# Substitutions in an antibody Fv against a polymerase nucleotidyl transferase domain-containing protein

The target is a polymerase nucleotidyl transferase domain-containing protein.

Target sequence: MLTHDLIQAAVQKLVALAHPTRVILFGSYARGEAGEDSDIDLLVVEPRVENRGAEMVRLRRAIGRVGTGVDVLVYSEEEVARRGQVPGTVIYWALREGKTLYDARA

Starting Fv, numbered sequentially along each chain: VH: QVQLVQSGAEVKKPGASVKVSCKASGYTSRYVFTNWMRQAPGQGLEWMGWIMKTYAKKKYADKFQGRVTFTLDTSISTAYMELSRLRSDDTAVYYCARNDMDEGVVDYWGQGTLVTVSS VL: DVVMTQSPLSLPVTLGQPASISCRSSQSLEVSEEDIFLHWYLQKPGQSPQLLIYKASNRASGVPDRFSGSGSGTDFTLKISRVEAEDVGVYYCMQALQDPLTFGQGTKLEIK

In silico complex, binder last:
């Protein structure tokens, strides 16, 4: 199965389970520099997030293995707006260097 | 436990280069990057820049642009800072320090590497 | 660049007495009530800096509860409720809102 197909399948599951506003691919896969040991990095932006740790576990379990490791970070839209301007945060770089794979407002 | 272990002290002549290593261990998060700082004797702390693996990015403070190079060897979890064309006012303790990208905070520092530049 | 200004620069304190250190930034470090990119460090004699307080008011792991941080916007305070001998060193505030990261001048705490 092609890497693109694996990522698209993961995104489809995330959309069904979390109803996110956005899903953003970042890290080495977004840069086209992924190696054999690289994880797929996905930022899932939800309208609200009550328990980020529990939500991340829930989504990671639902995706499972897709031929490589998948990391899922979960943030609310409000958290993204706050931290999107701070260079020391993961969100700042995901927004600037990542690829939006799903946008509920598009 | 998070640990940053730096290479030992160095004595250099003006015009030479120095390369300081910083080996990281005990990390539980993938979303971190390395800052480099220095502290001249009896002085405060000065940021030199950072390097991050996740986005393949680095940034140099303007003061050091053109003289400093940051590199990573991810196979041994080690960051490097190389400073060229050394001057006597580059005498300082050089620190690597971890940045936690979730909280946006510099949370762990290496023990420091004294670089002495003298003729 | 964000300029960080500490006061006092020298702080002699009697053991067991409180201490207070002020830090002011040239622009707001507050993105929200929960995201204030101001951190405090202690550099004990002969050691590297260690994190005490992050995001203005959160104690780092292992930091005694006699240390507390407060403030918002551009004005921040580090307090030690009862100074102990092990608290001797130089205290720095640092802003992490934007590059370049910048530090206050340092406050040297000594037992008198």

Every structure and binding outcome here is predicted rather than measured.

## Trial 1: VH A to Y at position 56, VL D to Q at position 35

Modeling suggests that these substitutions cost the starting design affinity, so it remains the current lead. VH A56 grazes target R31 and E33, while VL D35 forms salt bridges with target R82 and R83. Added bulk or lost charge could be responsible, but the variant cannot be placed reliably enough to tell.

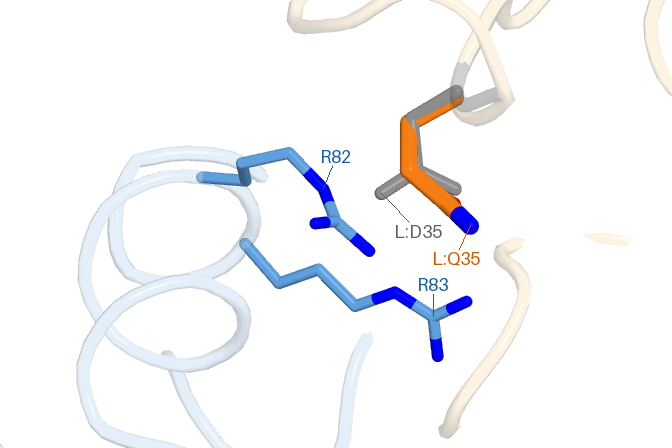
VL D to Q at position 35, overlaid on the earlier pose, with the old side chain gray, the new one orange, and target R82 and R83 blue. Throughout, dashed lines are the polar contacts of just the one model drawn; the text counts only contacts that most of the models share.

## Trial 2: VH Y to F at position 55

Carrying this substitution, the binder is predicted to bind far better and becomes the current lead. Tyrosine lies against target F26, W93 and E97 and hydrogen-bonds to the V90 backbone. Phenylalanine gives up that bond and nestles among target F26, V90, W93 and A94, while VH T54 gains contact with F26. This largely nonpolar pocket probably prefers a ring without a hydroxyl, which is costly to bury.

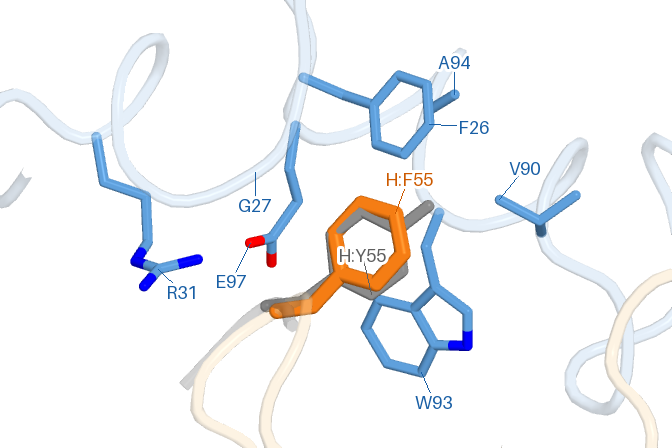
VH Y to F at position 55, with target F26, V90, W93, A94 and E97.

## Trial 3: VH K to F at position 57

For this substitution, the predicted outcome is a large loss of affinity, and lysine stays. VH K57 touches target W93 and forms a salt bridge with E97. Phenylalanine keeps only the W93 contact, and VH W50 trades target W93 for P87 and G88. The lost charge pair and rearranged packing may both contribute.

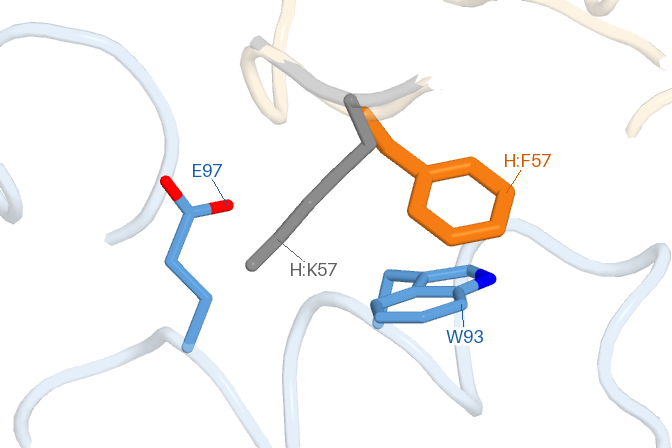
VH K to F at position 57, with target W93 and E97.

## Trial 4: VL F to G at position 37

The prediction flags this substitution as roughly neutral for affinity, and the current lead stands. Removing the ring loses its contact with target V86, but VL V31 and D35 now reach that residue, which may compensate.

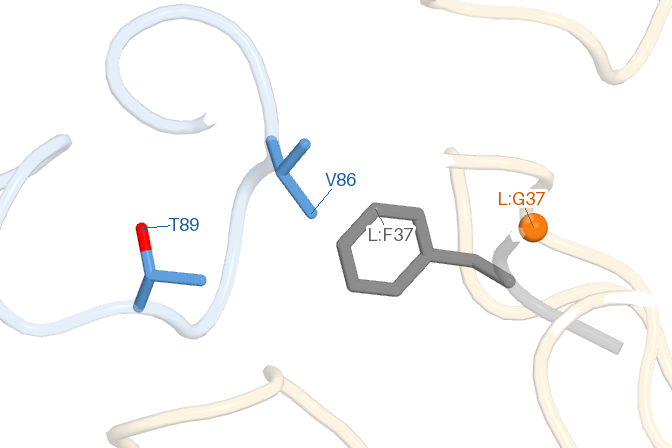
VL F to G at position 37, with target V86 and T89.

## Trial 5: VH T to R at position 54, VL L to D at position 97

What this pair does to predicted binding is reduce it sharply, so neither substitution is kept. VH T54 touches target F26 and makes a backbone hydrogen bond with R31; arginine instead pairs with target D41. VL L97 skims target V86 and P87; aspartate pairs with R82 and makes a backbone hydrogen bond with R83.

The whole pose shifts, separating VH M52, A56 and M101 from target W93, R31 and T89, respectively. The new salt bridges apparently cannot repay that disruption.

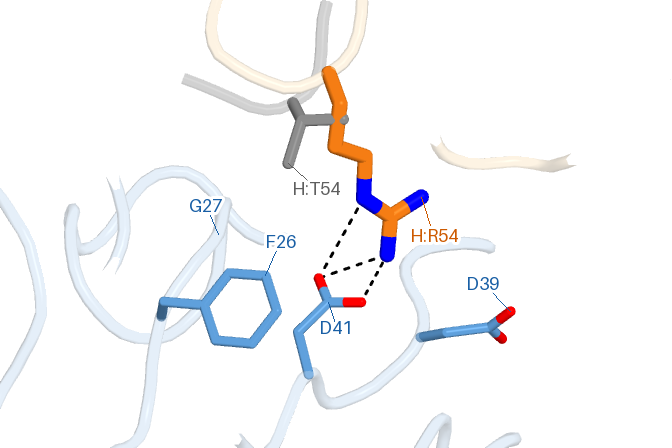
VH T to R at position 54, with target F26, G27, D39 and D41.

## Trial 6: VH D to L at position 102, VL L to I at position 97

Modeling suggests that the binder gains affinity with this pair, and both substitutions enter the current lead. VH D102 forms salt bridges with target R52 and R83 and a hydrogen bond with Y75. Leucine exchanges these for packing against target L73, keeping the backbone hydrogen bond with R83. VL position 97 stays peripheral.

Stripping water from aspartate may cost more than its polar contacts return, although neither substitution is tested alone.

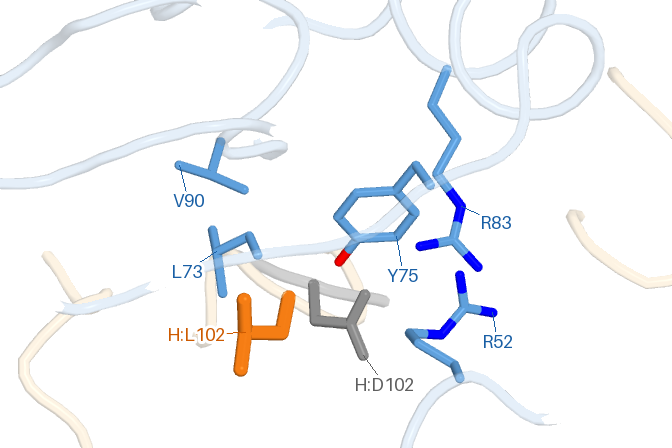
VH D to L at position 102, with target R52, L73, Y75 and R83.

## Trial 7: VH Y to W at position 31, VL E to D at position 34

With these substitutions, the binder is expected to bind worse than the current lead, which is retained. Tryptophan reaches more target residues but loses tyrosine's hydrogen bond to target D41. The shorter VL D34 loses glutamate's salt bridge to target R82, and VH R30 loses its bridge to target D39. These missing polar contacts may outweigh the extra packing.

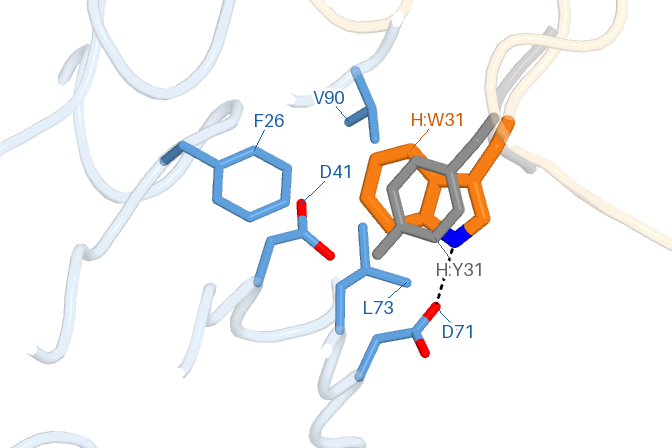
VH Y to W at position 31, with target F26, D41, D71, L73 and V90.

## Trial 8: VL A to W at position 96

Here the predicted outcome is a loss of affinity, so alanine stays. VL A96 only brushes target V86, whereas tryptophan rests against G88. The contacts do not explain the loss.

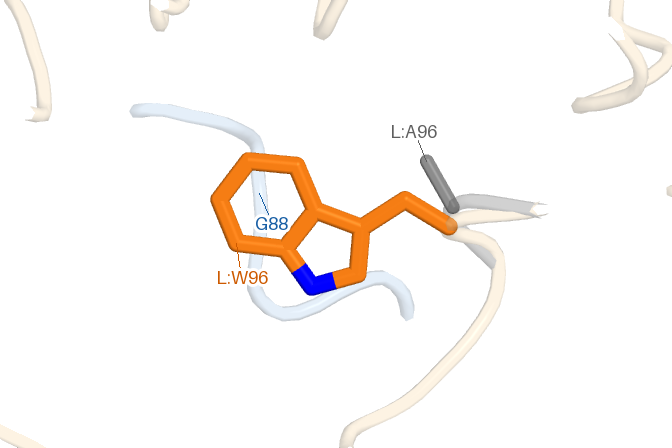
VL A to W at position 96, with target G88.

## Trial 9: VL Q to I at position 98

This substitution registers as making little difference to predicted affinity and is not kept. Both side chains merely graze target P87, probably too lightly for their polarity to matter.

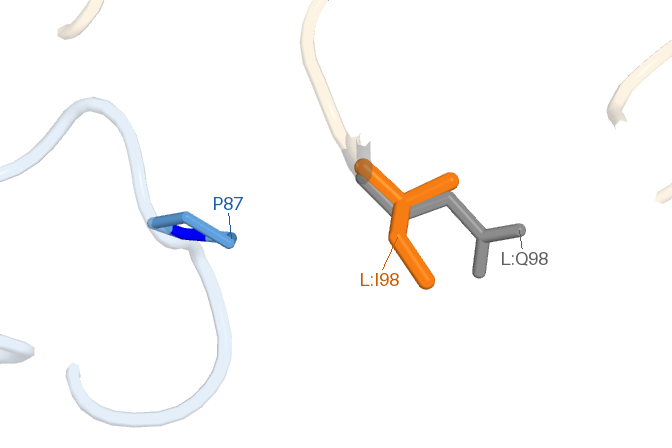
VL Q to I at position 98, with target P87.

## Trial 10: VH G to N at position 104, VL D to F at position 99

What this pair does to modeled binding is improve it, making the variant the current lead. Both original residues make only glancing contact. Now VH N104 meets target G88, and VL F99 covers target P87 and G88. Better coverage of this loop plausibly outweighs losing the hydrogen bond from VH N99 to the target G88 backbone, though the credit cannot be divided.

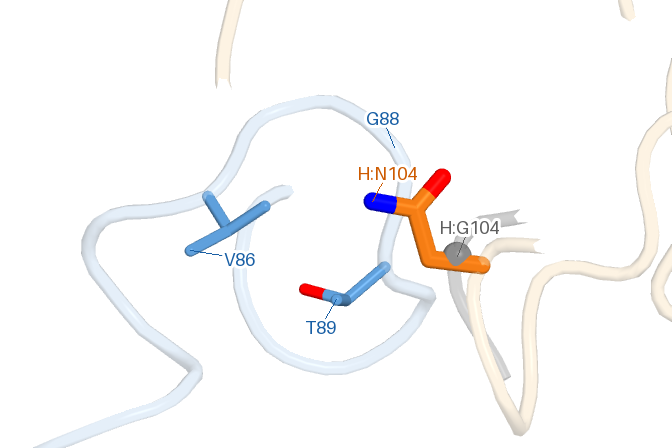
VH G to N at position 104, with target V86, G88 and T89.

## Trial 11: VH K to T at position 58, VL F to Y at position 37

Modeling suggests that the binder retains about the same affinity with this pair, and the current lead is unchanged. Neither residue at VH position 58 steadily engages the target, and VL Y37 leans on target V86 as phenylalanine does.

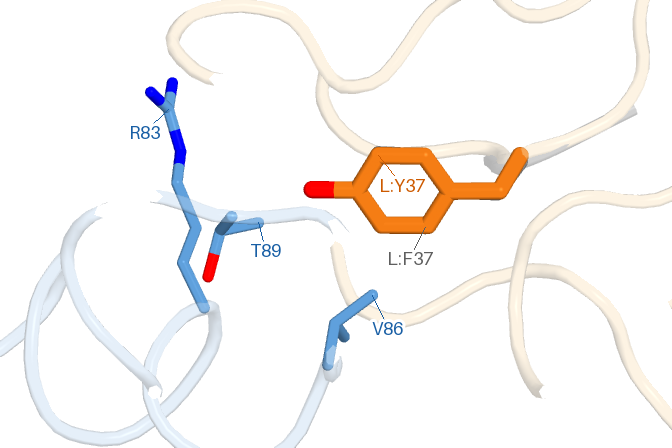
VL F to Y at position 37, with target R83, V86 and T89.

## Trial 12: VH T to V at position 54, VL F to E at position 99

Carrying this pair, the binder is predicted to bind like the current lead, so neither is adopted. Valine resembles threonine in shape and preserves both the target F26 contact and the backbone hydrogen bond with R31. VL E99 keeps contact with target P87 but loses G88, suggesting that a ring is not essential here.

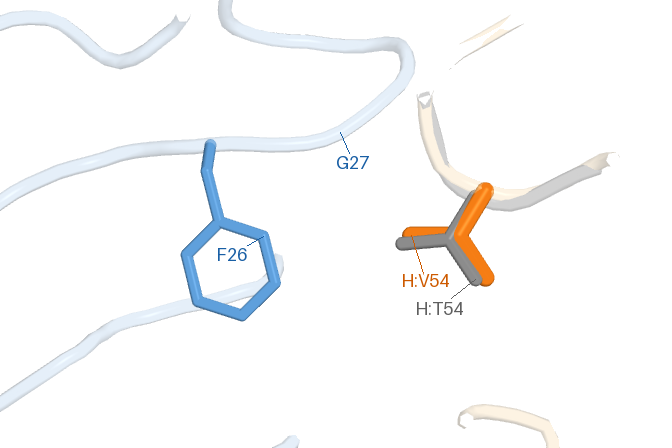
VH T to V at position 54, with target F26 and G27.

## Trial 13: VH R to L at position 30, VH D to N at position 100

For this pair, the predicted outcome is essentially unchanged affinity, and the current lead stands. VH R30 forms salt bridges with target D39, D41 and D71, while leucine simply touches D71. VH position 100 hardly reaches target G88 either way. The bridges may add little net benefit because water competes for those charges.

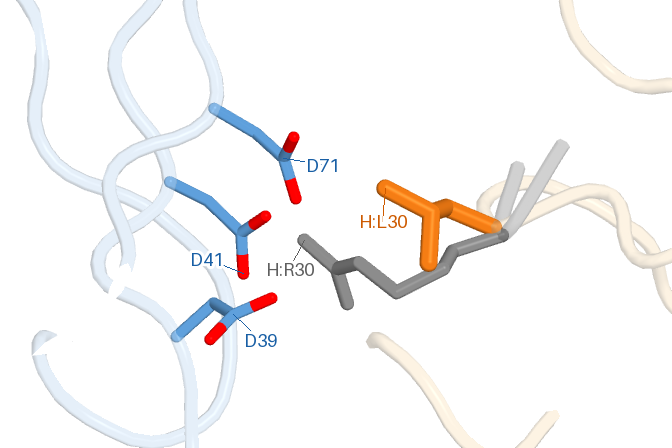
VH R to L at position 30, with target D39, D41 and D71.

## Trial 14: VH F to N at position 55, VH E to D at position 103

The prediction flags an affinity loss for this pair, and it is set aside. VH F55 occupies the pocket around target F26, V90, W93 and A94, whereas the small, polar asparagine only skims target R31 and E97. Either acid at VH position 103 pairs with target R83, so lost pocket packing is the likelier cause, though it is not isolated.

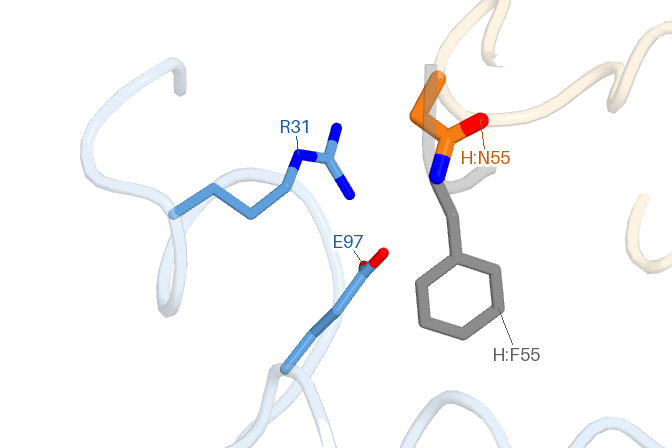
VH F to N at position 55, with the old binder overlaid on the new pose beside target R31 and E97.

## Trial 15: VL D to N at position 35, VL F to S at position 37

What this pair does to predicted binding is essentially nothing, and it is not carried forward. VL N35 loses aspartate's salt bridge to target R83, and VL S37 keeps little of the ring's contact with target V86. VL V31 gains contact with both target residues, perhaps compensating.

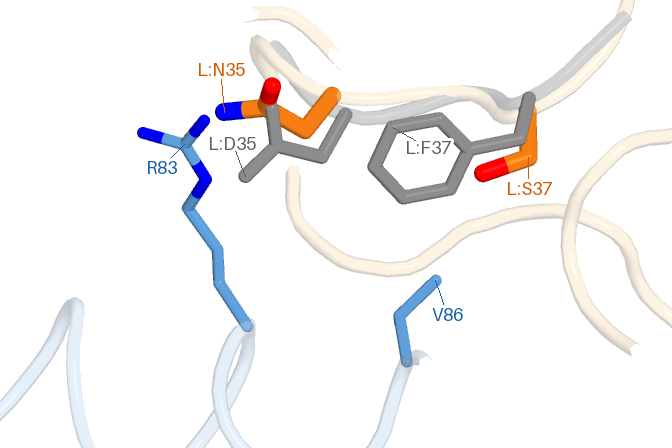
VL D to N at position 35 and F to S at position 37, with target R83 and V86.

## The final design and what the target wants

The best design comes from trial 10 and is predicted to bind far better than the start. It carries VH F55, L102 and N104 with VL I97 and F99.

Final sequence: VH: QVQLVQSGAEVKKPGASVKVSCKASGYTSRYVFTNWMRQAPGQGLEWMGWIMKTFAKKKYADKFQGRVTFTLDTSISTAYMELSRLRSDDTAVYYCARNDMLENVVDYWGQGTLVTVSS VL: DVVMTQSPLSLPVTLGQPASISCRSSQSLEVSEEDIFLHWYLQKPGQSPQLLIYKASNRASGVPDRFSGSGSGTDFTLKISRVEAEDVGVYYCMQAIQFPLTFGQGTKLEIK

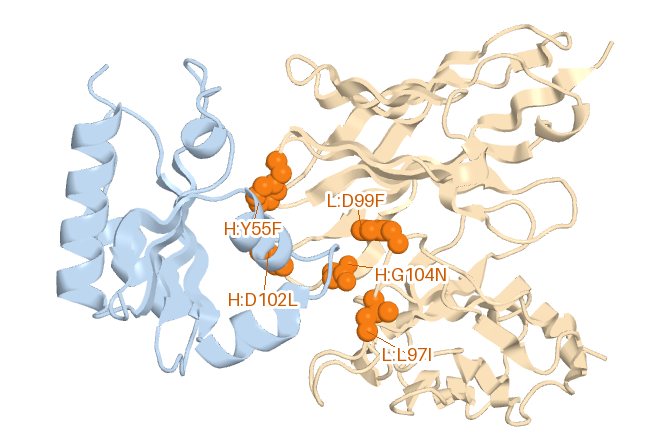
The final complex, with the target pale blue, the binder pale orange, and side chains that differ from the start as orange spheres.

The predictions most clearly favor a nonpolar ring at VH position 55, against target F26, V90, W93 and A94, and lysine at VH position 57, beside target E97. Paired substitutions also support leucine at VH position 102 against target L73, and coverage of target P87 and G88 by VH N104 and VL position 99. Less directly, they favor keeping the hydrogen-bonding VH Y31 and a small, branched residue at VH position 54.

VL positions 37 and 98 appear tolerant. The predictions disfavor phenylalanine at VH position 57 and tryptophan at VL position 96, along with combinations that withdraw the ring from the nonpolar pocket or add charges while shifting the pose. Overall, they favor well-fitted packing, and an extra salt bridge or larger side chain does not reliably help.